The target is an ABM domain-containing protein, and the binder is a nanobody (VHH).

Target sequence: MILEVAVLDVIAGRTPQFEINFNMAKKLISSIEGFADLQLQRCLEQPNRYILLVNWDTLESHTTGFRQSAVYQEWKKLLHEFYNPFPVVQHYELINEA

Starting nanobody: QVQLQESGGGLVQAGGSLRLSCAASGIAVSEYNAAWYRQTPGKQRERIAIIYLSGNTYYVDSVKGRFTISRDDAKNTMYLQMNSLIPEDTAVYYCNLLGFAYGRLGDFWGRGTQVTVSS

Predicted starting complex, target first:
């Protein structure tokens, strides 16, 4: 299990449409083999900021399976117009939990 | 017109078995990931089994080893074999086809079938 993390800064005034488009986009990414689950959380201190958390079976499920798919092209069409700046994506492995 | 129709639900004693079927019309099961979900009152719908286009399968821990997903592309039908049923398996079961085909997202659901496991 590998966690993908991205902090999303959405263009001011565009958050309602971003959330609508995300409801469609989450179905796209959930069709990818190795996708486990996701969460989109909104920052309470900065109303245009979100964190996207996606669990994958393996790093390659995200970096090869999703990123090189036709599905990823549709993901980009739905979401990439909303970002300013474009997010940095990082991957984490679980070390501890309570 | 796309239609998914579940069958095979009902009342069964704990320890028993059921086989759910989901017949598709208007689309080809072979072009989508096929999945079974279940929902108990007051809870969100949970995906419990999926078979991908690759043929690989995934099961949540609560059903692993007891449930088996399959599909028959010639009959355009997917199945869930449910063995060693326990009362906690009582739910409405839904079939789902999800995937990206012909430049479009397809996300199709059956109407659900009730499974009730008595103690």
């Amino acid at each position: 299990m590998i966690l993908e993390v991205a902090v999303l800064d959405v263009i001011a005034g565009r958050t309602p449409q971003f959330e609508i488009n995300f409801n469609m986009a989450k179905k796209l990414i959930s069709s990818i083999e190795g996708f486990a689950d996701l969460q989109l959380q909104r920052c309470l201190e900065q109303p245009n900021r979100y964190i996207l958390l996606v669990n994958w079976d393996t790093l390659e499920s995200h970096t090869t399976g999703f990123r090189q798919s036709a599905v990823y092209q549709e993901w980009k069409k739905l979401l990439h117009e909303f970002y300013n700046p474009f997010p940095v994506v990082q991957h984490y492995e679980l070390i501890n939990e309570a | 017109q796309v239609q998914l129709q579940e069958s095979g639900g009902g009342l069964v004693q704990a320890g028993g078995s059921l086989r759910l079927s989901c017949a598709a019309s208007g689309i080809a099961v072979s072009e989508y990931n096929a999945a079974w979900y279940r929902q108990t009152p007051g809870k969100q719908r949970e995906r419990i089994a999926i078979i991908y286009l690759s043929g690989n399968t995934y099961y949540v821990d609560s059903v692993k080893g007891r449930f088996t997903i399959s599909r028959d592309d010639a009959k355009n039908t997917m199945y869930l074999q449910m063995n060693s049923l326990i009362p906690e398996d009582t739910a409405v079961y839904y079939c789902n086809l999800l995937g990206f085909a012909y430049g479009r997202l397809g996300d199709f659901w059956g109407r659900g079938t009730q499974v009730t496991v008595s103690s």

Residues are numbered sequentially along each chain, without an antibody scheme. The target site includes a helix bearing K27, L28, S30 and S31, the following loop around E33, and another helix bearing A70, V71 and E74. Nothing here is measured: all structures and outcomes are computed predictions.

At the start, the nanobody's N33 in CDR1 hydrogen-bonds to the backbone of target S31, while Y52, S54 and N56 in CDR2 gather around target E33. In CDR3, L98, L105 and D107 meet the first helix, and F100 spans both. Each design is made from the best so far, called the parent.

## Design 1: L105F

The L105F variant's predicted grip on the target is looser than before. The ring keeps leucine's contacts with target K27 and L28 and adds S31, but the binder's N56, L98 and F100 lose packing against target E33, S30 and L28, respectively. The extra bulk may unsettle the interface. L105 stays.

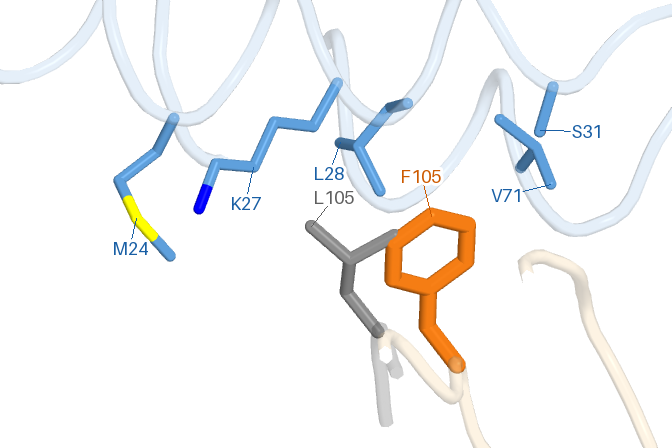
L105F, with the old side chain gray, the new one orange, and target M24, K27, L28, S31 and V71 blue. Here and below, any dashes link polar atoms that lie close in one sampled model; only those that persist from model to model count as bonds in the text.

## Design 2: Y52K, L98I

With Y52K and L98I, the predicted strength of binding grows. Where tyrosine lay against target E33, lysine hydrogen-bonds to the backbone of target S30, I32 and F35, whose carbonyls suit its ammonium group. Binder position 98 shifts from target S30 and S31 to K27.

Elsewhere, framework R47 hydrogen-bonds to the backbone of target A36, and binder Y58 meets A36 and hydrogen-bonds to target D57, while binder N56 and D107 lose some packing. Neither replacement can be credited alone, and both are carried forward.

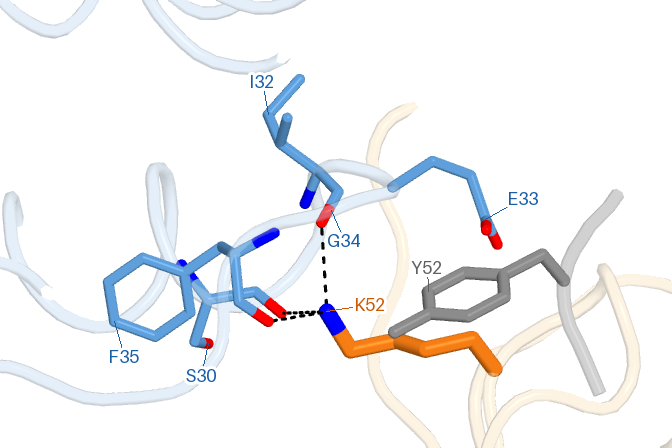
Y52K beside target S30, I32, E33 and F35.

## Design 3: S54L

Variant S54L is modelled as a severely compromised binder. Serine's hydrogen bond to target E33 gives way to simple packing. Placing a hydrocarbon beside a carboxylate while removing its polar partner is probably costly. S54 stays.

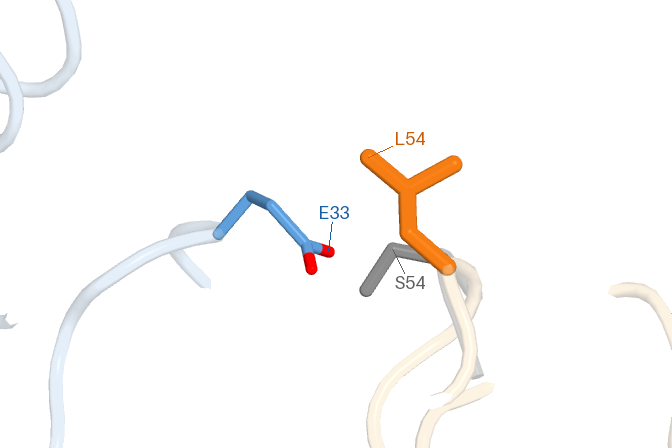
S54L beside target E33.

## Design 4: I98V

The I98V variant's computed hold is looser than the parent's. Isoleucine rests on target K27, whereas valine, one carbon smaller, only grazes K27 and S30. Binder D107 regains packing against K27, apparently too little to compensate. I98 stays.

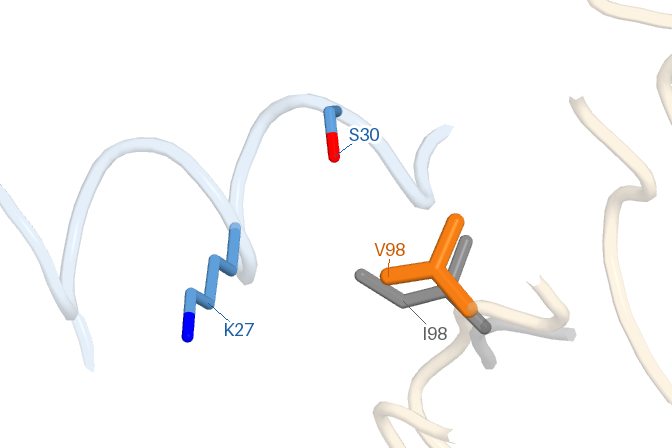
I98V beside target K27 and S30.

## Design 5: N56R, Y58F, F100H, L105G

With N56R, Y58F, F100H and L105G, predicted binding strength shrinks sharply, and no reliable pose emerges. In the parent, N56 is peripheral, Y58 hydrogen-bonds to target D57, and F100 and L105 cover the helices around target L28. Losing a hydroxyl and much hydrophobic surface could explain the result, though the effects cannot be separated. The parent stands.

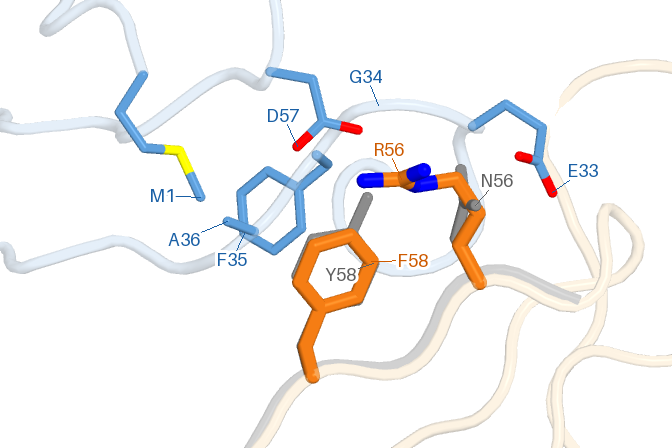
Y58F and N56R laid onto the parent's pose, near target E33, A36 and D57.

## Design 6: L105M

Variant L105M behaves as a much poorer binder in the prediction. Methionine lies against target K27 and L28 just as leucine does, so the contacts do not explain the drop. Leucine's branched, less flexible shape may matter, and it is retained.

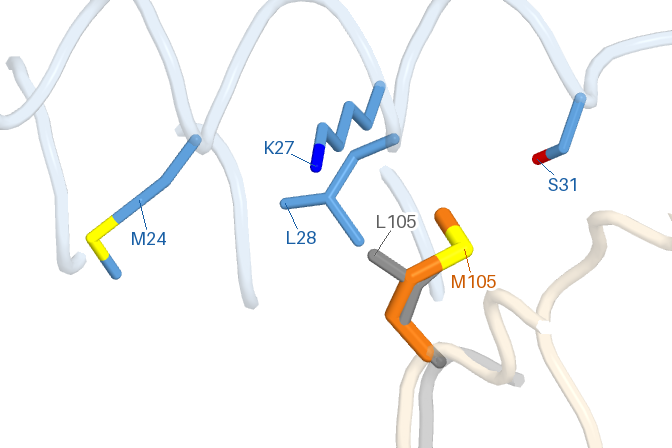
L105M beside target M24, K27, L28 and S31.

## Design 7: K52L, Y58F

The K52L/Y58F variant's expected grip is far looser, and its placement on the target is uncertain. Leucine cannot reproduce lysine's hydrogen bonds to the target backbone, and phenylalanine lacks the hydroxyl that reaches target D57. Either loss could be responsible. Neither replacement is kept.

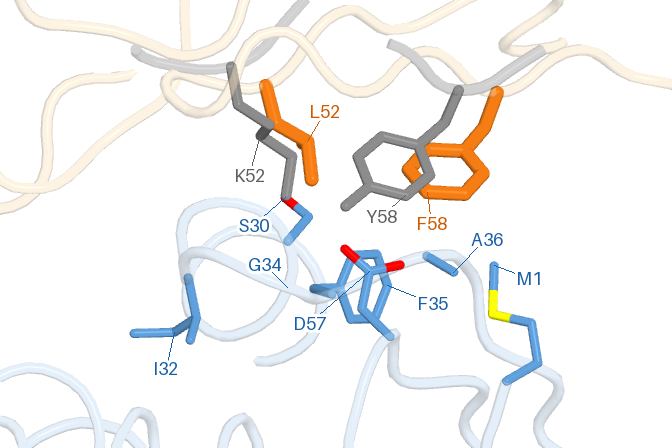
K52L and Y58F with target S30, I32, F35, A36 and D57.

## Design 8: L105D

For L105D, computed binding strength falls steeply, leaving no dependable pose. Aspartate might seem a partner for target K27, but the parent's leucine makes nonpolar contact with both K27 and L28. A short, charged side chain probably cannot substitute. L105 stays.

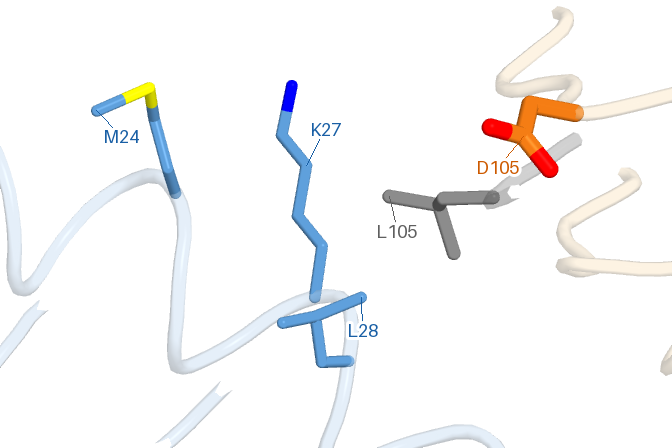
L105D with target M24, K27 and L28.

## Design 9: S54N, G99D

Variant S54N/G99D is predicted to be a badly compromised binder, with no trustworthy pose. In the parent, S54 hydrogen-bonds to target E33 and G99 skims target S31. Asparagine may misplace that bond, or aspartate may bring an unwelcome charge near the helix. Both are dropped.

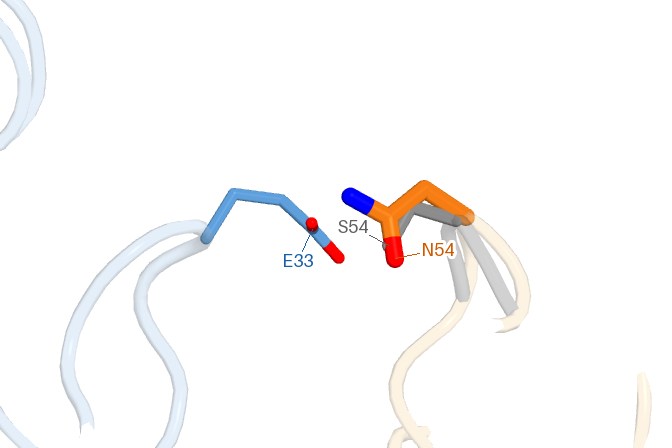
S54N laid onto the parent's pose, beside target E33.

## Design 10: L53V

The L53V variant's modelled grip is looser than before. Both side chains at this CDR2 position merely brush target E33, so the contacts offer no explanation. L53 stays.

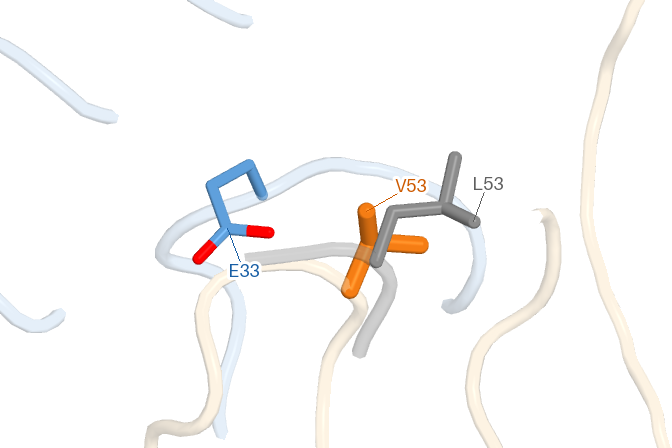
L53V near target E33.

## Design 11: K52W

For K52W, predicted binding strength grows greatly. Lysine's backbone hydrogen bonds are exchanged for an indole lying against target I32 and E33, suggesting that broad coverage of this loop is worth more than those bonds.

Binder R47 adds a hydrogen bond to the backbone of target F35, binder I98 moves from target K27 to S31, and binder Y58 lets go of target D57. K52W joins the parent.

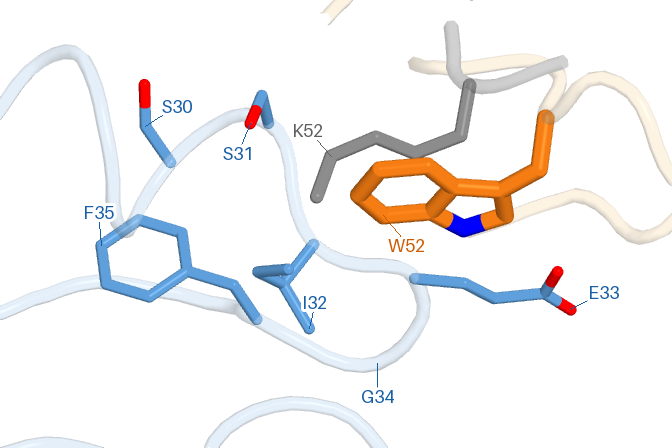
K52W beside target residues S30 through F35.

## Design 12: W52T, N56T, Y58W, G99L

The variant with W52T, N56T, Y58W and G99L is computed to be a far weaker binder and cannot be placed with confidence. In the parent, W52 covers the loop, N56 hydrogen-bonds to target E33, Y58 rests on target M1 and A36, and G99 grazes target S31. Losing the indole is a plausible cause, but it is not isolated. The parent stands.

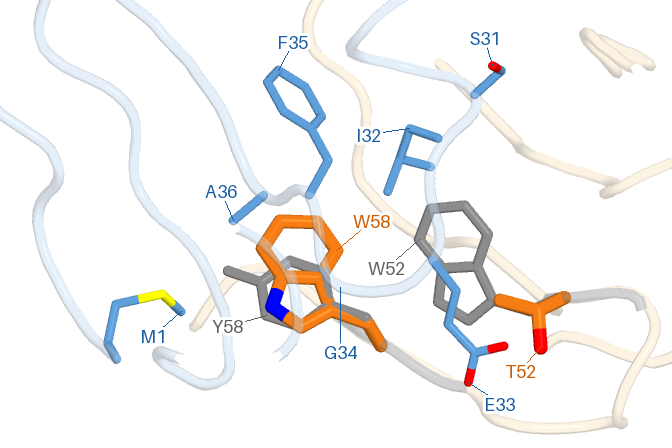
W52T and Y58W laid onto the parent's pose, near target M1, I32, E33 and A36.

## Design 13: Y58I, I98L

With Y58I and I98L, the predicted grip loosens. Binder position 58 trades target M1 and A36 for G34 and D57. Leucine at 98 keeps target S31 and adds S30, while binder W52 gains target G34. These additions do not account for a decline, though losing A36 might contribute. Neither replacement is kept.

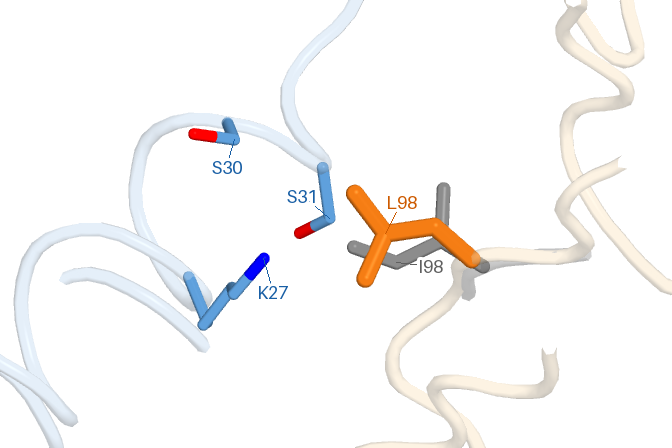
I98L beside target K27, S30 and S31.

## Design 14: S54R, N56V, Y58L, I98W

With S54R, N56V, Y58L and I98W, expected binding strength shrinks drastically. At target E33, the serine and asparagine hydrogen bonds become an arginine salt bridge and valine packing. Binder L58 finds no lasting contact, while W98 lies on target S30 and S31 and hydrogen-bonds to the S30 backbone.

Binder R47 loses its bond to target F35, and F100 loses target A70. The larger side chains may displace these established contacts. The parent is unchanged.

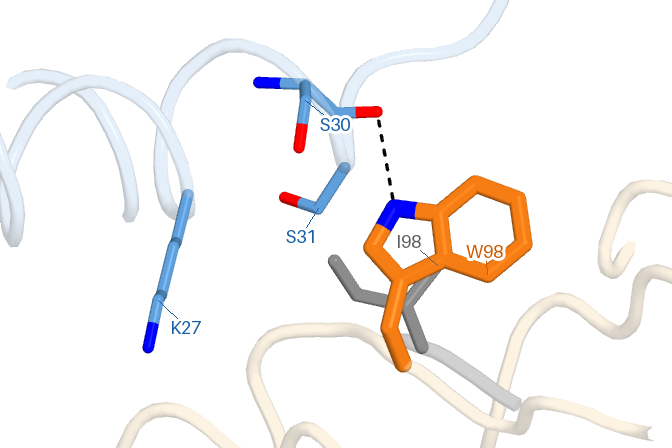
I98W beside target K27, S30 and S31.

## Design 15: A28T, V29L, Y58M, G99R

The variant with A28T, V29L, Y58M and G99R is modelled as an improved binder. Methionine gives up target M1, keeps A36 and adds G34 and D57, while binder W52 also reaches G34. The binder's T28 and L29 in CDR1 and R99 in CDR3 make no persistent target contact.

A flexible methionine may fit well where the target loop meets the strand, but indirect effects from the other replacements remain possible. All four are carried forward.

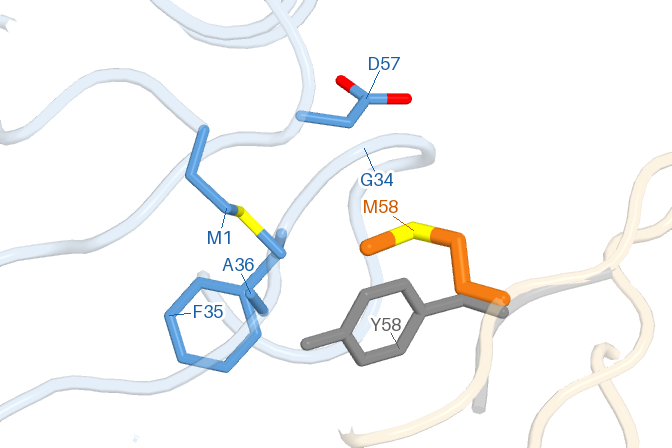
Y58M beside target M1, G34, A36 and D57.

## Design 16: W52Y

The W52Y variant's predicted hold is looser than the parent's. Tryptophan covers target I32, E33 and G34, whereas tyrosine rests only on E33 and hydrogen-bonds to the G34 backbone. Binder R47 gains a bond to the backbone of target S30, but the new bonds apparently do not repay the lost coverage. W52 stays.

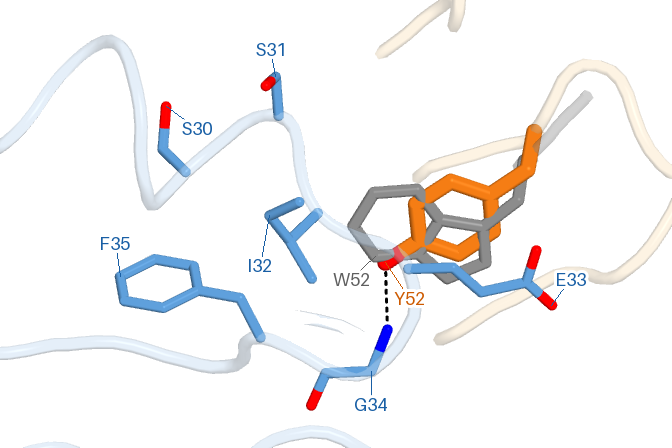
W52Y beside target residues S30 through F35.

## The resulting binder

Design 15 is the best overall, carrying A28T, V29L, Y52W, Y58M, L98I and G99R relative to the start. It is predicted to bind far better than the starting nanobody, and its interface is modelled with confidence.

Final sequence: QVQLQESGGGLVQAGGSLRLSCAASGITLSEYNAAWYRQTPGKQRERIAIIWLSGNTMYVDSVKGRFTISRDDAKNTMYLQMNSLIPEDTAVYYCNLIRFAYGRLGDFWGRGTQVTVSS

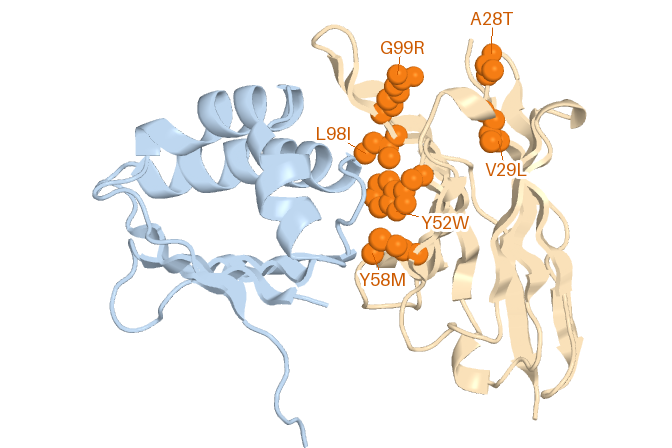
The whole final complex, with the target pale blue, the binder pale orange and side chains that differ from the start as orange spheres.

On the target loop, the predictions favor a broad aromatic at binder position 52, where tryptophan outperforms lysine and tyrosine in single replacements. Beside it, they favor small hydrogen-bond donors for target E33: serine at 54 and, less directly supported, asparagine at 56. Methionine at 58 appears to suit target G34, A36 and D57, although it is never tested alone. Binder N33 and R47 supply hydrogen bonds to the target backbone.

On the helices, the predictions favor well-fitted hydrophobic side chains: binder I98 at target S31, F100 bridging target L28 and the second helix, and L105 against target K27 and L28. They disfavor trimming binder positions 53 or 98 to valine, putting leucine at 54, and replacing L105 with an aromatic, a more flexible chain or an acid. Added contacts alone are a poor guide to predicted affinity, especially when existing ones are lost in exchange.